An antibody Fv against a thioredoxin family protein

The antibody covered a surface of a thioredoxin family protein from Actinomycetes built around a β-strand bearing neighbouring glutamates. Helices flanked this strand, offering hydrophobic patches among charged side chains, and short polar loops completed the site.

Target sequence: MTRQRRQIILLTQADCALCDHAKRVLVRVAADHPLAVEEIGLDTPAGRDLAVRHGVLFAPGVLLDGTPFGYGRLSEKKLRKALTRHAPPRTHE

Starting Fv: VH: EVQLVESGGGLVQPGGSLRLSCAASGFTVSDYSMNWVRQAPGKGLEWVANIHRYTGKPYYVDSVRGRFTISRDNAKNSLYLQMNSLRAEDTAVYYCARFPTLTIIYNEEADYYWGQGTLVTVSS VL: DIQMTQSPSTLSASVGDRVTITCRASQSIRSSLAWYQQKPRKAPKLLIYKASNLQSGVPSRFSGSGSGTEFTLTISSLQPDDFATYYCQQYYDDSGTFGGGTKVEIK

Predicted structure:
Amino acid sequence: MTRQRRQIILLTQADCALCDHAKRVLVRVAADHPLAVEEIGLDTPAGRDLAVRHGVLFAPGVLLDGTPFGYGRLSEKKLRKALTRHAPPRTHE
Amino acid sequence: EVQLVESGGGLVQPGGSLRLSCAASGFTVSDYSMNWVRQAPGKGLEWVANIHRYTGKPYYVDSVRGRFTISRDNAKNSLYLQMNSLRAEDTAVYYCARFPTLTIIYNEEADYYWGQGTLVTVSS
Amino acid sequence: DIQMTQSPSTLSASVGDRVTITCRASQSIRSSLAWYQQKPRKAPKLLIYKASNLQSGVPSRFSGSGSGTEFTLTISSLQPDDFATYYCQQYYDDSGTFGGGTKVEIK
């Protein structure tokens, strides 16, 4: 259900192998979990502000549903565990 | 469906003030970065101001910083532009707009919307 | 403060012509570039987003290319409905800067 999609903000920079890795992880995870992923550059005012607010020290930063998930190398296992542990609310049928 | 409707334009003297409104329907205004864009008669499009969906922080083009204030009212689902110390060069049609975003996973059509515009004329 | 330089400012063309409009950004905007068409007294209409993605309902004679700092809008065979003004816009940062526009006129 589109209303129950988990929201990922990916804070990135140019020429960033760990950002490319994170994107590949997110594409794989999105095949099994409803995700909406928005990329925001760390060289933009909004990206810098989000990095400061959430303690993101270096690229990439990952926010899950508005809260800091991590930064640096994105772990697929850690992400999948977080998504199953906090499943979105069910909709009525 | 989704609509953006600007209002509040009109004739004002230099140094005066005017408040533009943009009523949004079909979406929640605070869920999206919202923008004001202006176009002087016979001229090109100029971005004026933004309020960011995630940070809530406003950004302005240099020529209006300190004179214009962008804000939103979630209860009325509306965006505003307070324009103070108006100058002749502020004469333009003002559009309320929602721009495309950079998304990684969805290749759907871009979500973008523009209102019809409201005319502001700053003249003695 | 990302500046967008669009060229040409005016272009005279005939129906059936191939039209090319270019836009250069002052720094990398990756692929966060849109192309709009605007007719008199109307709001701009989105043609291309993410540099090369054709918006739904836009004719396939429109195409976009480029990334980073250099971008191109192409109309493969100009039609009467295509006489209008075209703008590029970056939406990479919080400023939403537009190019100066290209007026496509009948020759």

All structures and outcomes here were computed, with each change judged by a model's assessment of the interface, and nothing was measured. Numbering is sequential along each chain. Antibody residues carry VH or VL, and all others belong to the target.

At the start, CDR-H3 ran along the strand at Val37 and Glu39, CDR-H2 reached Glu38 and the helix from Pro45 to Arg53, and VL met Thr12, Glu39 and the stretch from Asp43 to Ala46.

The first design combined VH Leu102Met in CDR-H3 with VL Ile29Val in CDR-L1 and was predicted to strengthen binding. The methionine kept the leucine's backbone hydrogen bond with Glu39 but lost the close fit against that residue. VL position 29 made no stable target contact either way, so the contacts did not explain the gain. Both changes were carried forward.

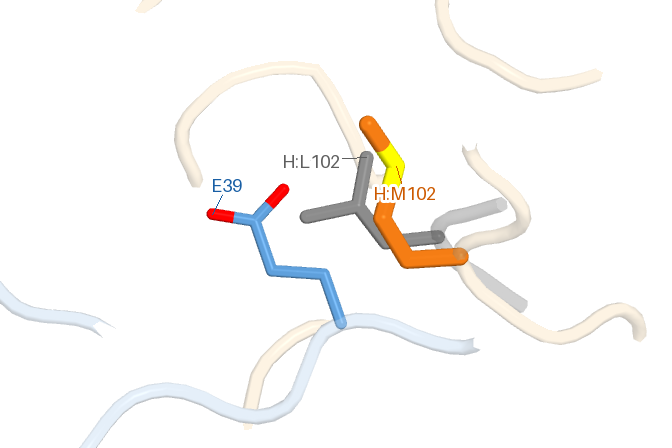
VH Leu102Met is shown beside Glu39, with the old side chain gray, the new one orange and target residues blue. Dashes in these pictures mark polar contacts in a single prediction; only those that persist from model to model count as bonds in the text.

VH Tyr54Phe with VL Arg30Lys was predicted to weaken binding relative to the best design so far. In CDR-H2, the tyrosine had lain against Ile9, Glu38, Ile40 and Leu50 and hydrogen-bonded to Glu38, whereas phenylalanine retained only Ile9 and Leu50. In CDR-L1, lysine preserved the salt bridge to Glu39 but lost the hydrogen bond to Thr12, perhaps because it lacks arginine's broad array of donors. Neither change was kept.

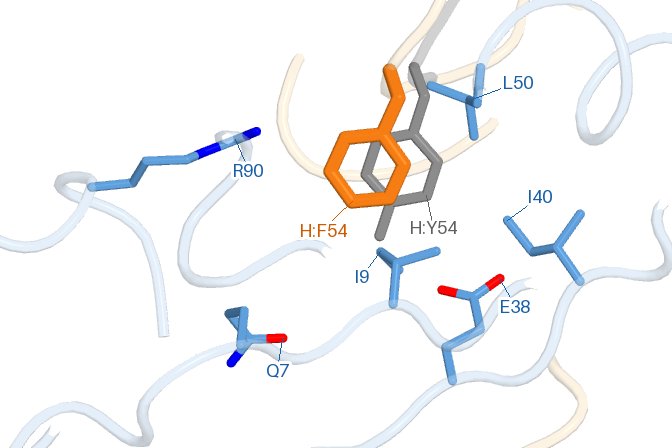
VH Tyr54Phe is shown with Ile9, Glu38, Ile40 and Leu50.

VH Ser30Gln and VH Thr101Tyr left predicted binding about the same and were not adopted. The CDR-H1 glutamine only grazed His92, and the CDR-H3 tyrosine rested on Glu38 as threonine had. Nearby, the hydrogen bond to the Val37 backbone passed from VH Ile104 to VH Thr103, suggesting that the loop had traded contacts with little net benefit.

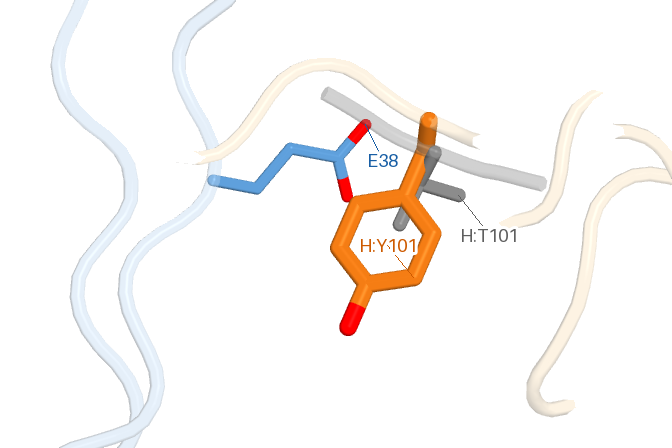
VH Thr101Tyr is shown beside Glu38.

Pairing VH Arg53Glu with VL Tyr92Leu was predicted to weaken binding severely. The CDR-H2 arginine had formed a salt bridge with Glu38, while the CDR-L3 tyrosine had covered Gly41, Asp43 and Thr44 and hydrogen-bonded to Asp43. The new complex could not be placed reliably. An acid facing Glu38 and the loss of the tyrosine hydroxyl were both plausible causes.

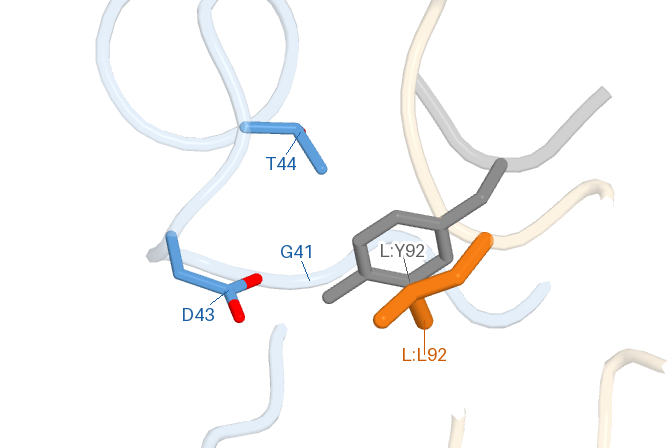
VL Tyr92Leu is shown with Gly41, Asp43 and Thr44.

With VH Tyr54Val and VH Glu108Asp, predicted binding was essentially unchanged, and the best design so far stood. Valine still reached Ile9 and Leu50 but gave up Ile40 and Glu38, including the hydrogen bond. Neither acid at VH position 108 in CDR-H3 engaged the target consistently. The tyrosine's bond to Glu38 therefore seemed dispensable.

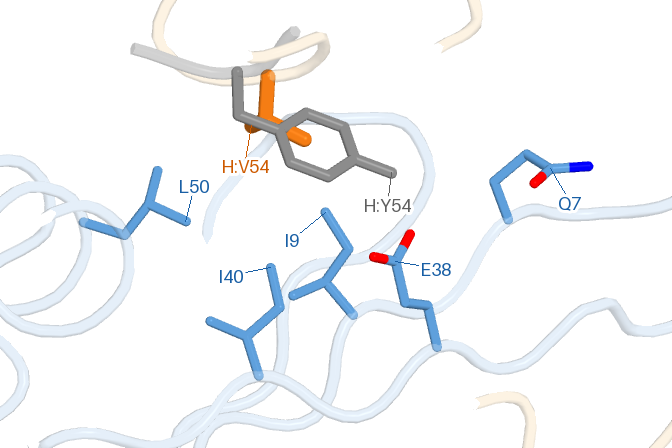
VH Tyr54Val is shown with Ile9, Glu38, Ile40 and Leu50.

VH His52Asn together with VH Tyr106Thr was predicted to strengthen binding. The CDR-H2 histidine had leaned on Ala46, which asparagine merely brushed, and the CDR-H3 threonine gave up the tyrosine's faint contact with Arg5. VL Asp94 also lost its hold on Pro45 and its hydrogen bond to the Ala46 backbone. These losses offered no explanation for the improvement, but the pair became part of the best design so far.

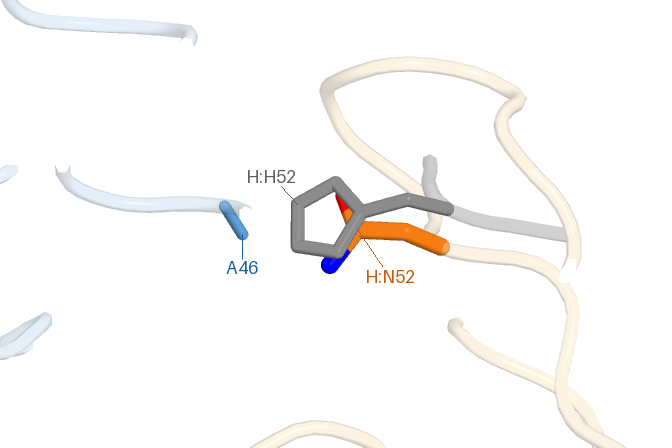
VH His52Asn is shown beside Ala46.

For VH Met102Phe with VL Asp94Pro, the prediction was much weaker binding. Phenylalanine kept the backbone bond with Glu39 and lay closer against it, and the CDR-L3 proline settled onto Ala46, which aspartate had only skimmed. New polar contacts appeared elsewhere, but VH Thr55 left Asp49 and VH Thr101 left Glu38. The rigid proline or the bulkier ring may have disturbed the surrounding fit, and both were discarded.

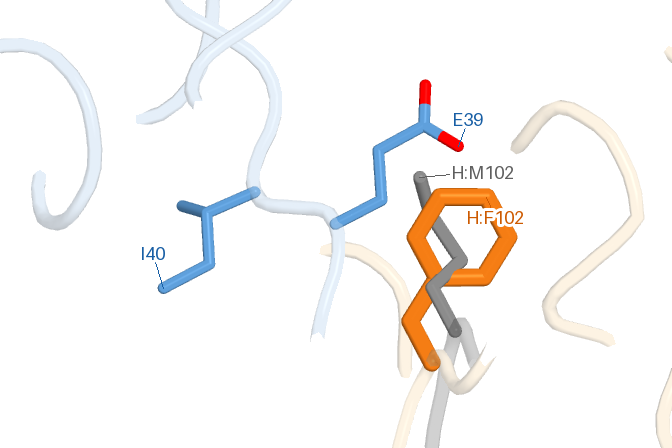
VH Met102Phe is shown with Glu39 and Ile40.

Introducing VH Asp31Leu and VH Tyr59Leu was predicted to weaken binding, and the pair was dropped. The CDR-H1 position had no lasting target contact before or after. In CDR-H2, however, the tyrosine had rested on Pro45, and leucine made no such contact. Aromatic rings stack well on proline, so this was the likelier source of the loss.

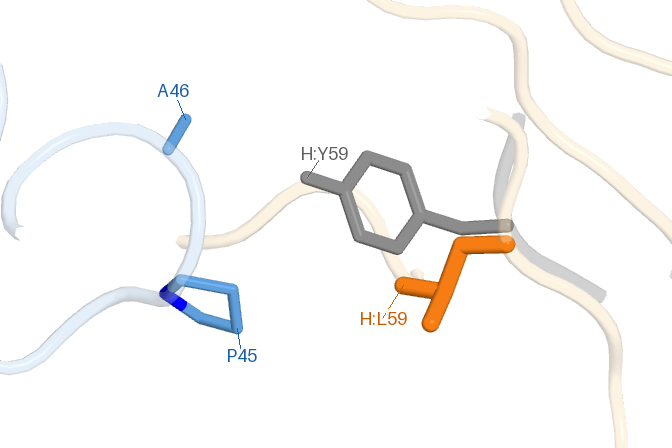
VH Tyr59Leu is shown with Pro45 and Ala46.

VH Thr101Pro with VL Asp94Pro was expected to weaken binding greatly and was set aside. The CDR-H3 proline lost the threonine's contact with Glu38, while the CDR-L3 proline moved from the aspartate's light touch on Ala46 to lie against Pro45. VH Thr55 again left Asp49. Both designs containing VL Pro94 had now fared badly, hinting that this loop disliked the constraint, although the change was never tried alone.

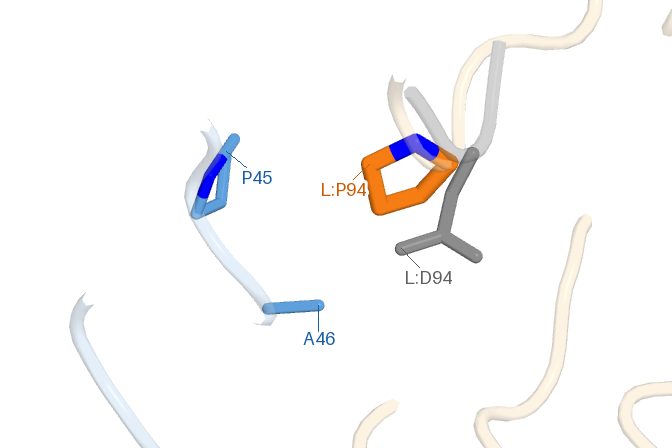
VL Asp94Pro is shown with Pro45 and Ala46.

The combination of VH Tyr54Leu and VL Asp93Thr was predicted to strengthen binding. Leucine gave up Glu38 and Ile40 but held Ile9 and Leu50, a hydrophobic patch well suited to an aliphatic side chain. The CDR-L3 threonine sat against Thr44 as aspartate had, while VL Arg30 gained a salt bridge to Asp43 and a hydrogen bond to the Thr12 backbone. Removing a nearby negative charge may have freed the arginine, though the credit could not be divided. Both changes were retained.

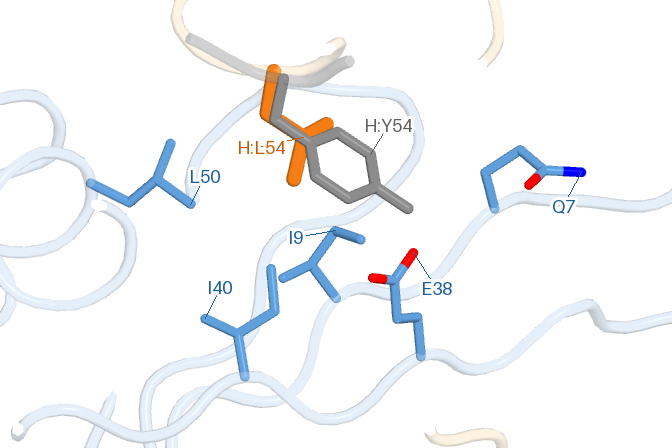
VH Tyr54Leu is shown with Ile9, Glu38, Ile40 and Leu50.

Two CDR-H2 changes, VH Thr55Glu and VH Lys57Asn, were predicted to weaken binding. Glutamate formed a salt bridge with Arg53 but abandoned the threonine's contacts with Asp49 and Leu50. Asparagine removed the lysine's like-charge approach to Arg53, but also its salt bridge to Asp49. The new charge pair apparently did not repay these losses along the helix, and the earlier residues stayed.

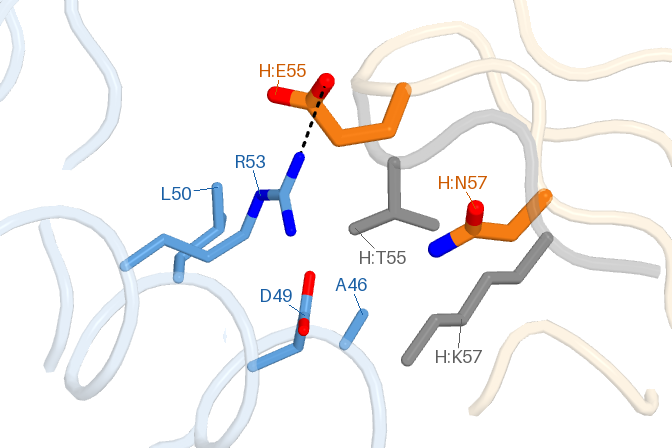
VH Thr55Glu and VH Lys57Asn are shown with Asp49, Leu50 and Arg53.

Much weaker binding was predicted for VH Arg53Gln with VL Tyr92Gln, which were not kept. The model found no dependable arrangement for the complex once the arginine's salt bridge to Glu38 and the tyrosine's cover of Gly41, Asp43 and Thr44 were removed. Glutamine is neutral, so charge repulsion alone could not account for both setbacks at this pair of positions. At least one original side chain seemed to anchor the antibody.

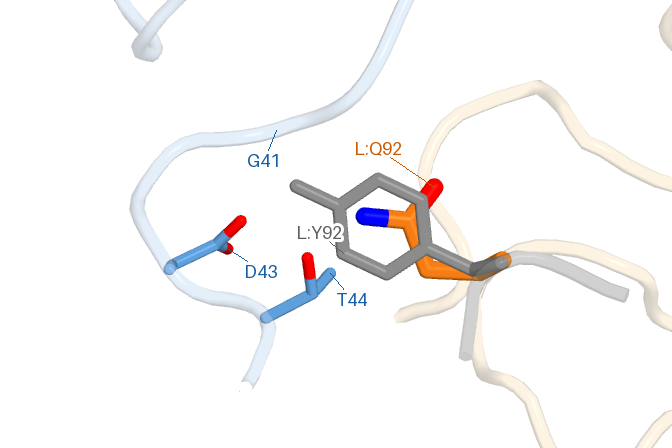
VL Tyr92Gln is shown with Gly41, Asp43 and Thr44.

VH Leu54Phe with VH Glu108Trp was predicted to weaken binding and was also left behind. Phenylalanine added Glu38 and Ile40 to the leucine's contacts with Ile9 and Leu50. By this stage VH Glu108 had formed a salt bridge with Arg5, and tryptophan replaced it with no steady contact. That loss may have been responsible, though both designs with VH Phe54 had fallen short.

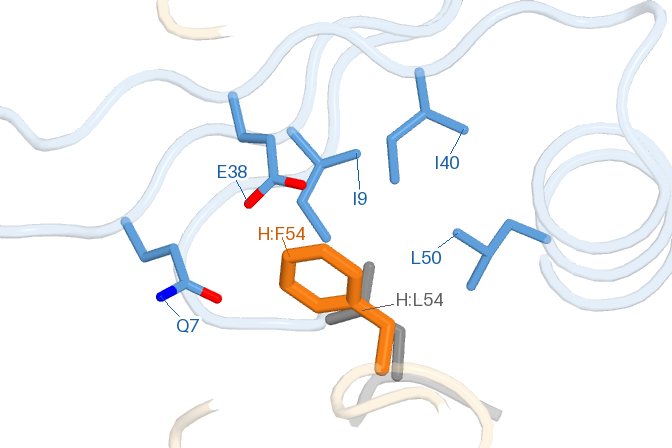
VH Leu54Phe is shown with Ile9, Glu38, Ile40 and Leu50.

Combining VH Tyr59Ile with VL Arg30Tyr was predicted to weaken binding sharply. Isoleucine lost Pro45, as leucine had. The arginine had bonded to both the side chain and backbone of Thr12, lain against Gln13 and bridged Glu39 and Asp43, whereas tyrosine only skirted Ala14 and Asp43. A neutral ring was probably a poor match for this acidic site, and the best design so far was unchanged.

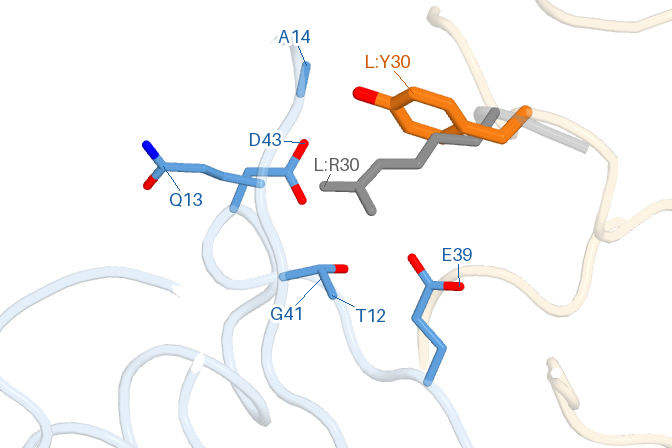
VL Arg30Tyr is shown with Thr12, Gln13, Ala14, Glu39 and Asp43.

A large loss of binding was predicted for VH Thr101Pro with VL Arg30Asp, and neither was adopted. Proline again gave up the threonine's contact with Glu38. Aspartate lost the arginine's whole network and put a negative charge near Glu39, presumably turning attraction into repulsion.

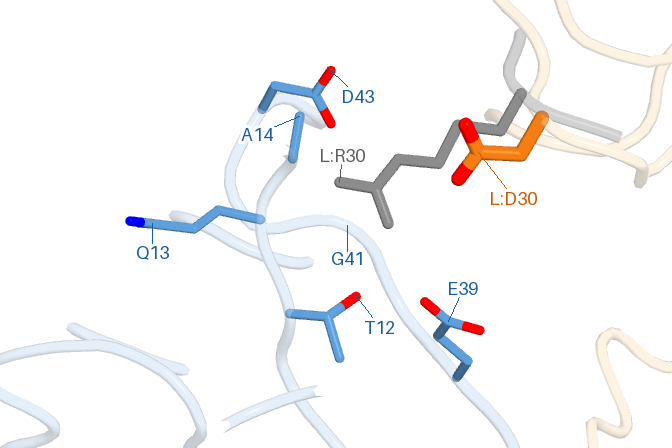
VL Arg30Asp is shown with Thr12, Gln13, Glu39 and Asp43.

VH Thr55Arg and VL Tyr92His were together predicted to weaken binding markedly. Arginine formed a salt bridge with Asp49 but lost Leu50 and brought its charge close to Arg53. Histidine kept the bond to Asp43 and the contact with Thr44, but covered less of the loop than tyrosine. The antibody shifted, pulling VH Tyr59 off Pro45 and breaking the backbone bond between VH Met102 and Glu39. New contacts around Arg5, Gln7 and Val37 evidently did not compensate, and the pair was dropped.

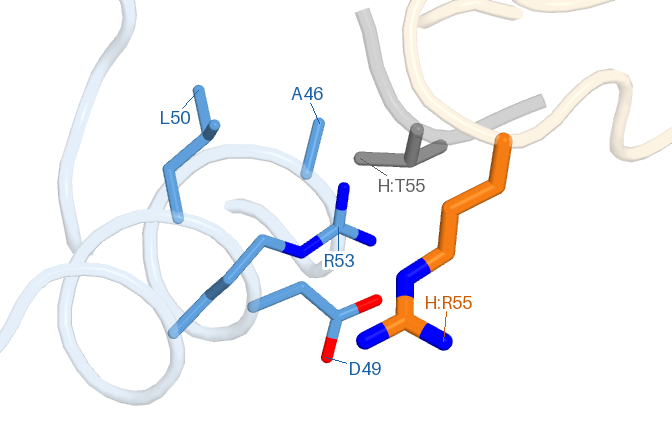
VH Thr55Arg is shown with Asp49, Leu50 and Arg53.

VH Thr103Val with VL Arg30Leu was predicted to weaken binding and was not carried forward. The CDR-H3 valine, like threonine, made only glancing contact with Val37, and also brushed Glu38. Leucine scarcely reached Glu39 and could supply none of the arginine's hydrogen bonds or salt bridges, which probably explained the decline.

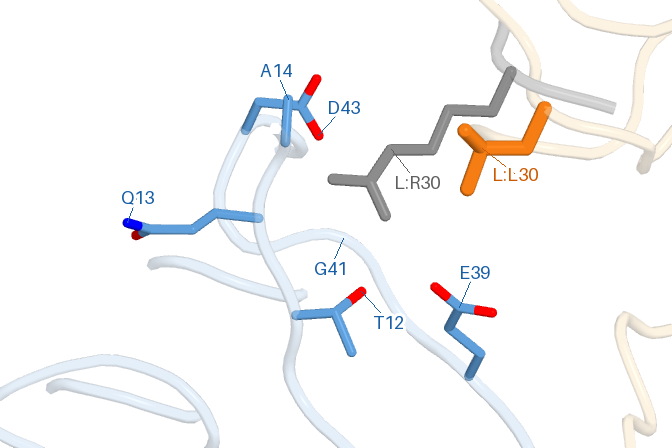
VL Arg30Leu is shown with Thr12, Gln13, Glu39 and Asp43.

The best design overall carried VH His52Asn, Tyr54Leu, Leu102Met and Tyr106Thr, with VL Ile29Val and Asp93Thr. It was predicted to bind far more strongly than the starting Fv, and its interface was modelled with confidence.

Final Fv: VH: EVQLVESGGGLVQPGGSLRLSCAASGFTVSDYSMNWVRQAPGKGLEWVANINRLTGKPYYVDSVRGRFTISRDNAKNSLYLQMNSLRAEDTAVYYCARFPTMTIITNEEADYYWGQGTLVTVSS VL: DIQMTQSPSTLSASVGDRVTITCRASQSVRSSLAWYQQKPRKAPKLLIYKASNLQSGVPSRFSGSGSGTEFTLTISSLQPDDFATYYCQQYYTDSGTFGGGTKVEIK

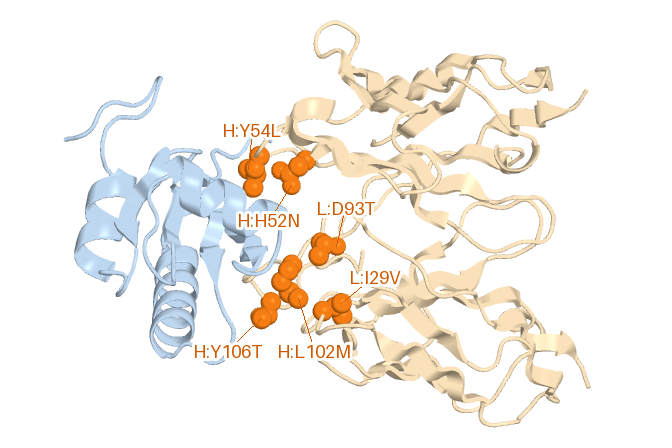
The final complex is shown with the target pale blue, the antibody pale orange and the side chains that differ from the start as orange spheres.

Because changes came in pairs, the preferences at individual positions remained inferences. The predictions favored meeting this target's acidic centre with arginines: VL Arg30 across Thr12, Glu39 and Asp43, and VH Arg53 at Glu38. Every design replacing VL Arg30 fell back, even with lysine. They also favored tyrosines at VL position 92, over the Asp43 loop, and VH position 59, over Pro45, although VH Arg53 was only ever changed alongside VL Tyr92.

Along the strand, the favored CDR-H3 paired its backbone with Glu39 and Val37 through VH Met102 and VH Ile104, with VH Ile104 and VH Ile105 supplying hydrophobic cover at Val37 and VH Glu108 reaching Arg5. The Ile9 and Leu50 patch suited an aliphatic residue at VH position 54, with leucine in the best design. The adjoining helix suited a small, neutral VH Thr55 and a positive VH Lys57 facing Asp49, while VL position 93 did well as a neutral threonine against Thr44.

The predictions argued against acids facing Glu38 or Glu39, long charged side chains at VH position 55, and proline at VH position 101 or VL position 94. They also gave no reason to add bulk for its own sake, since the best design lost aromatic side chains while preserving its charge pairs and backbone bonds at the central strand.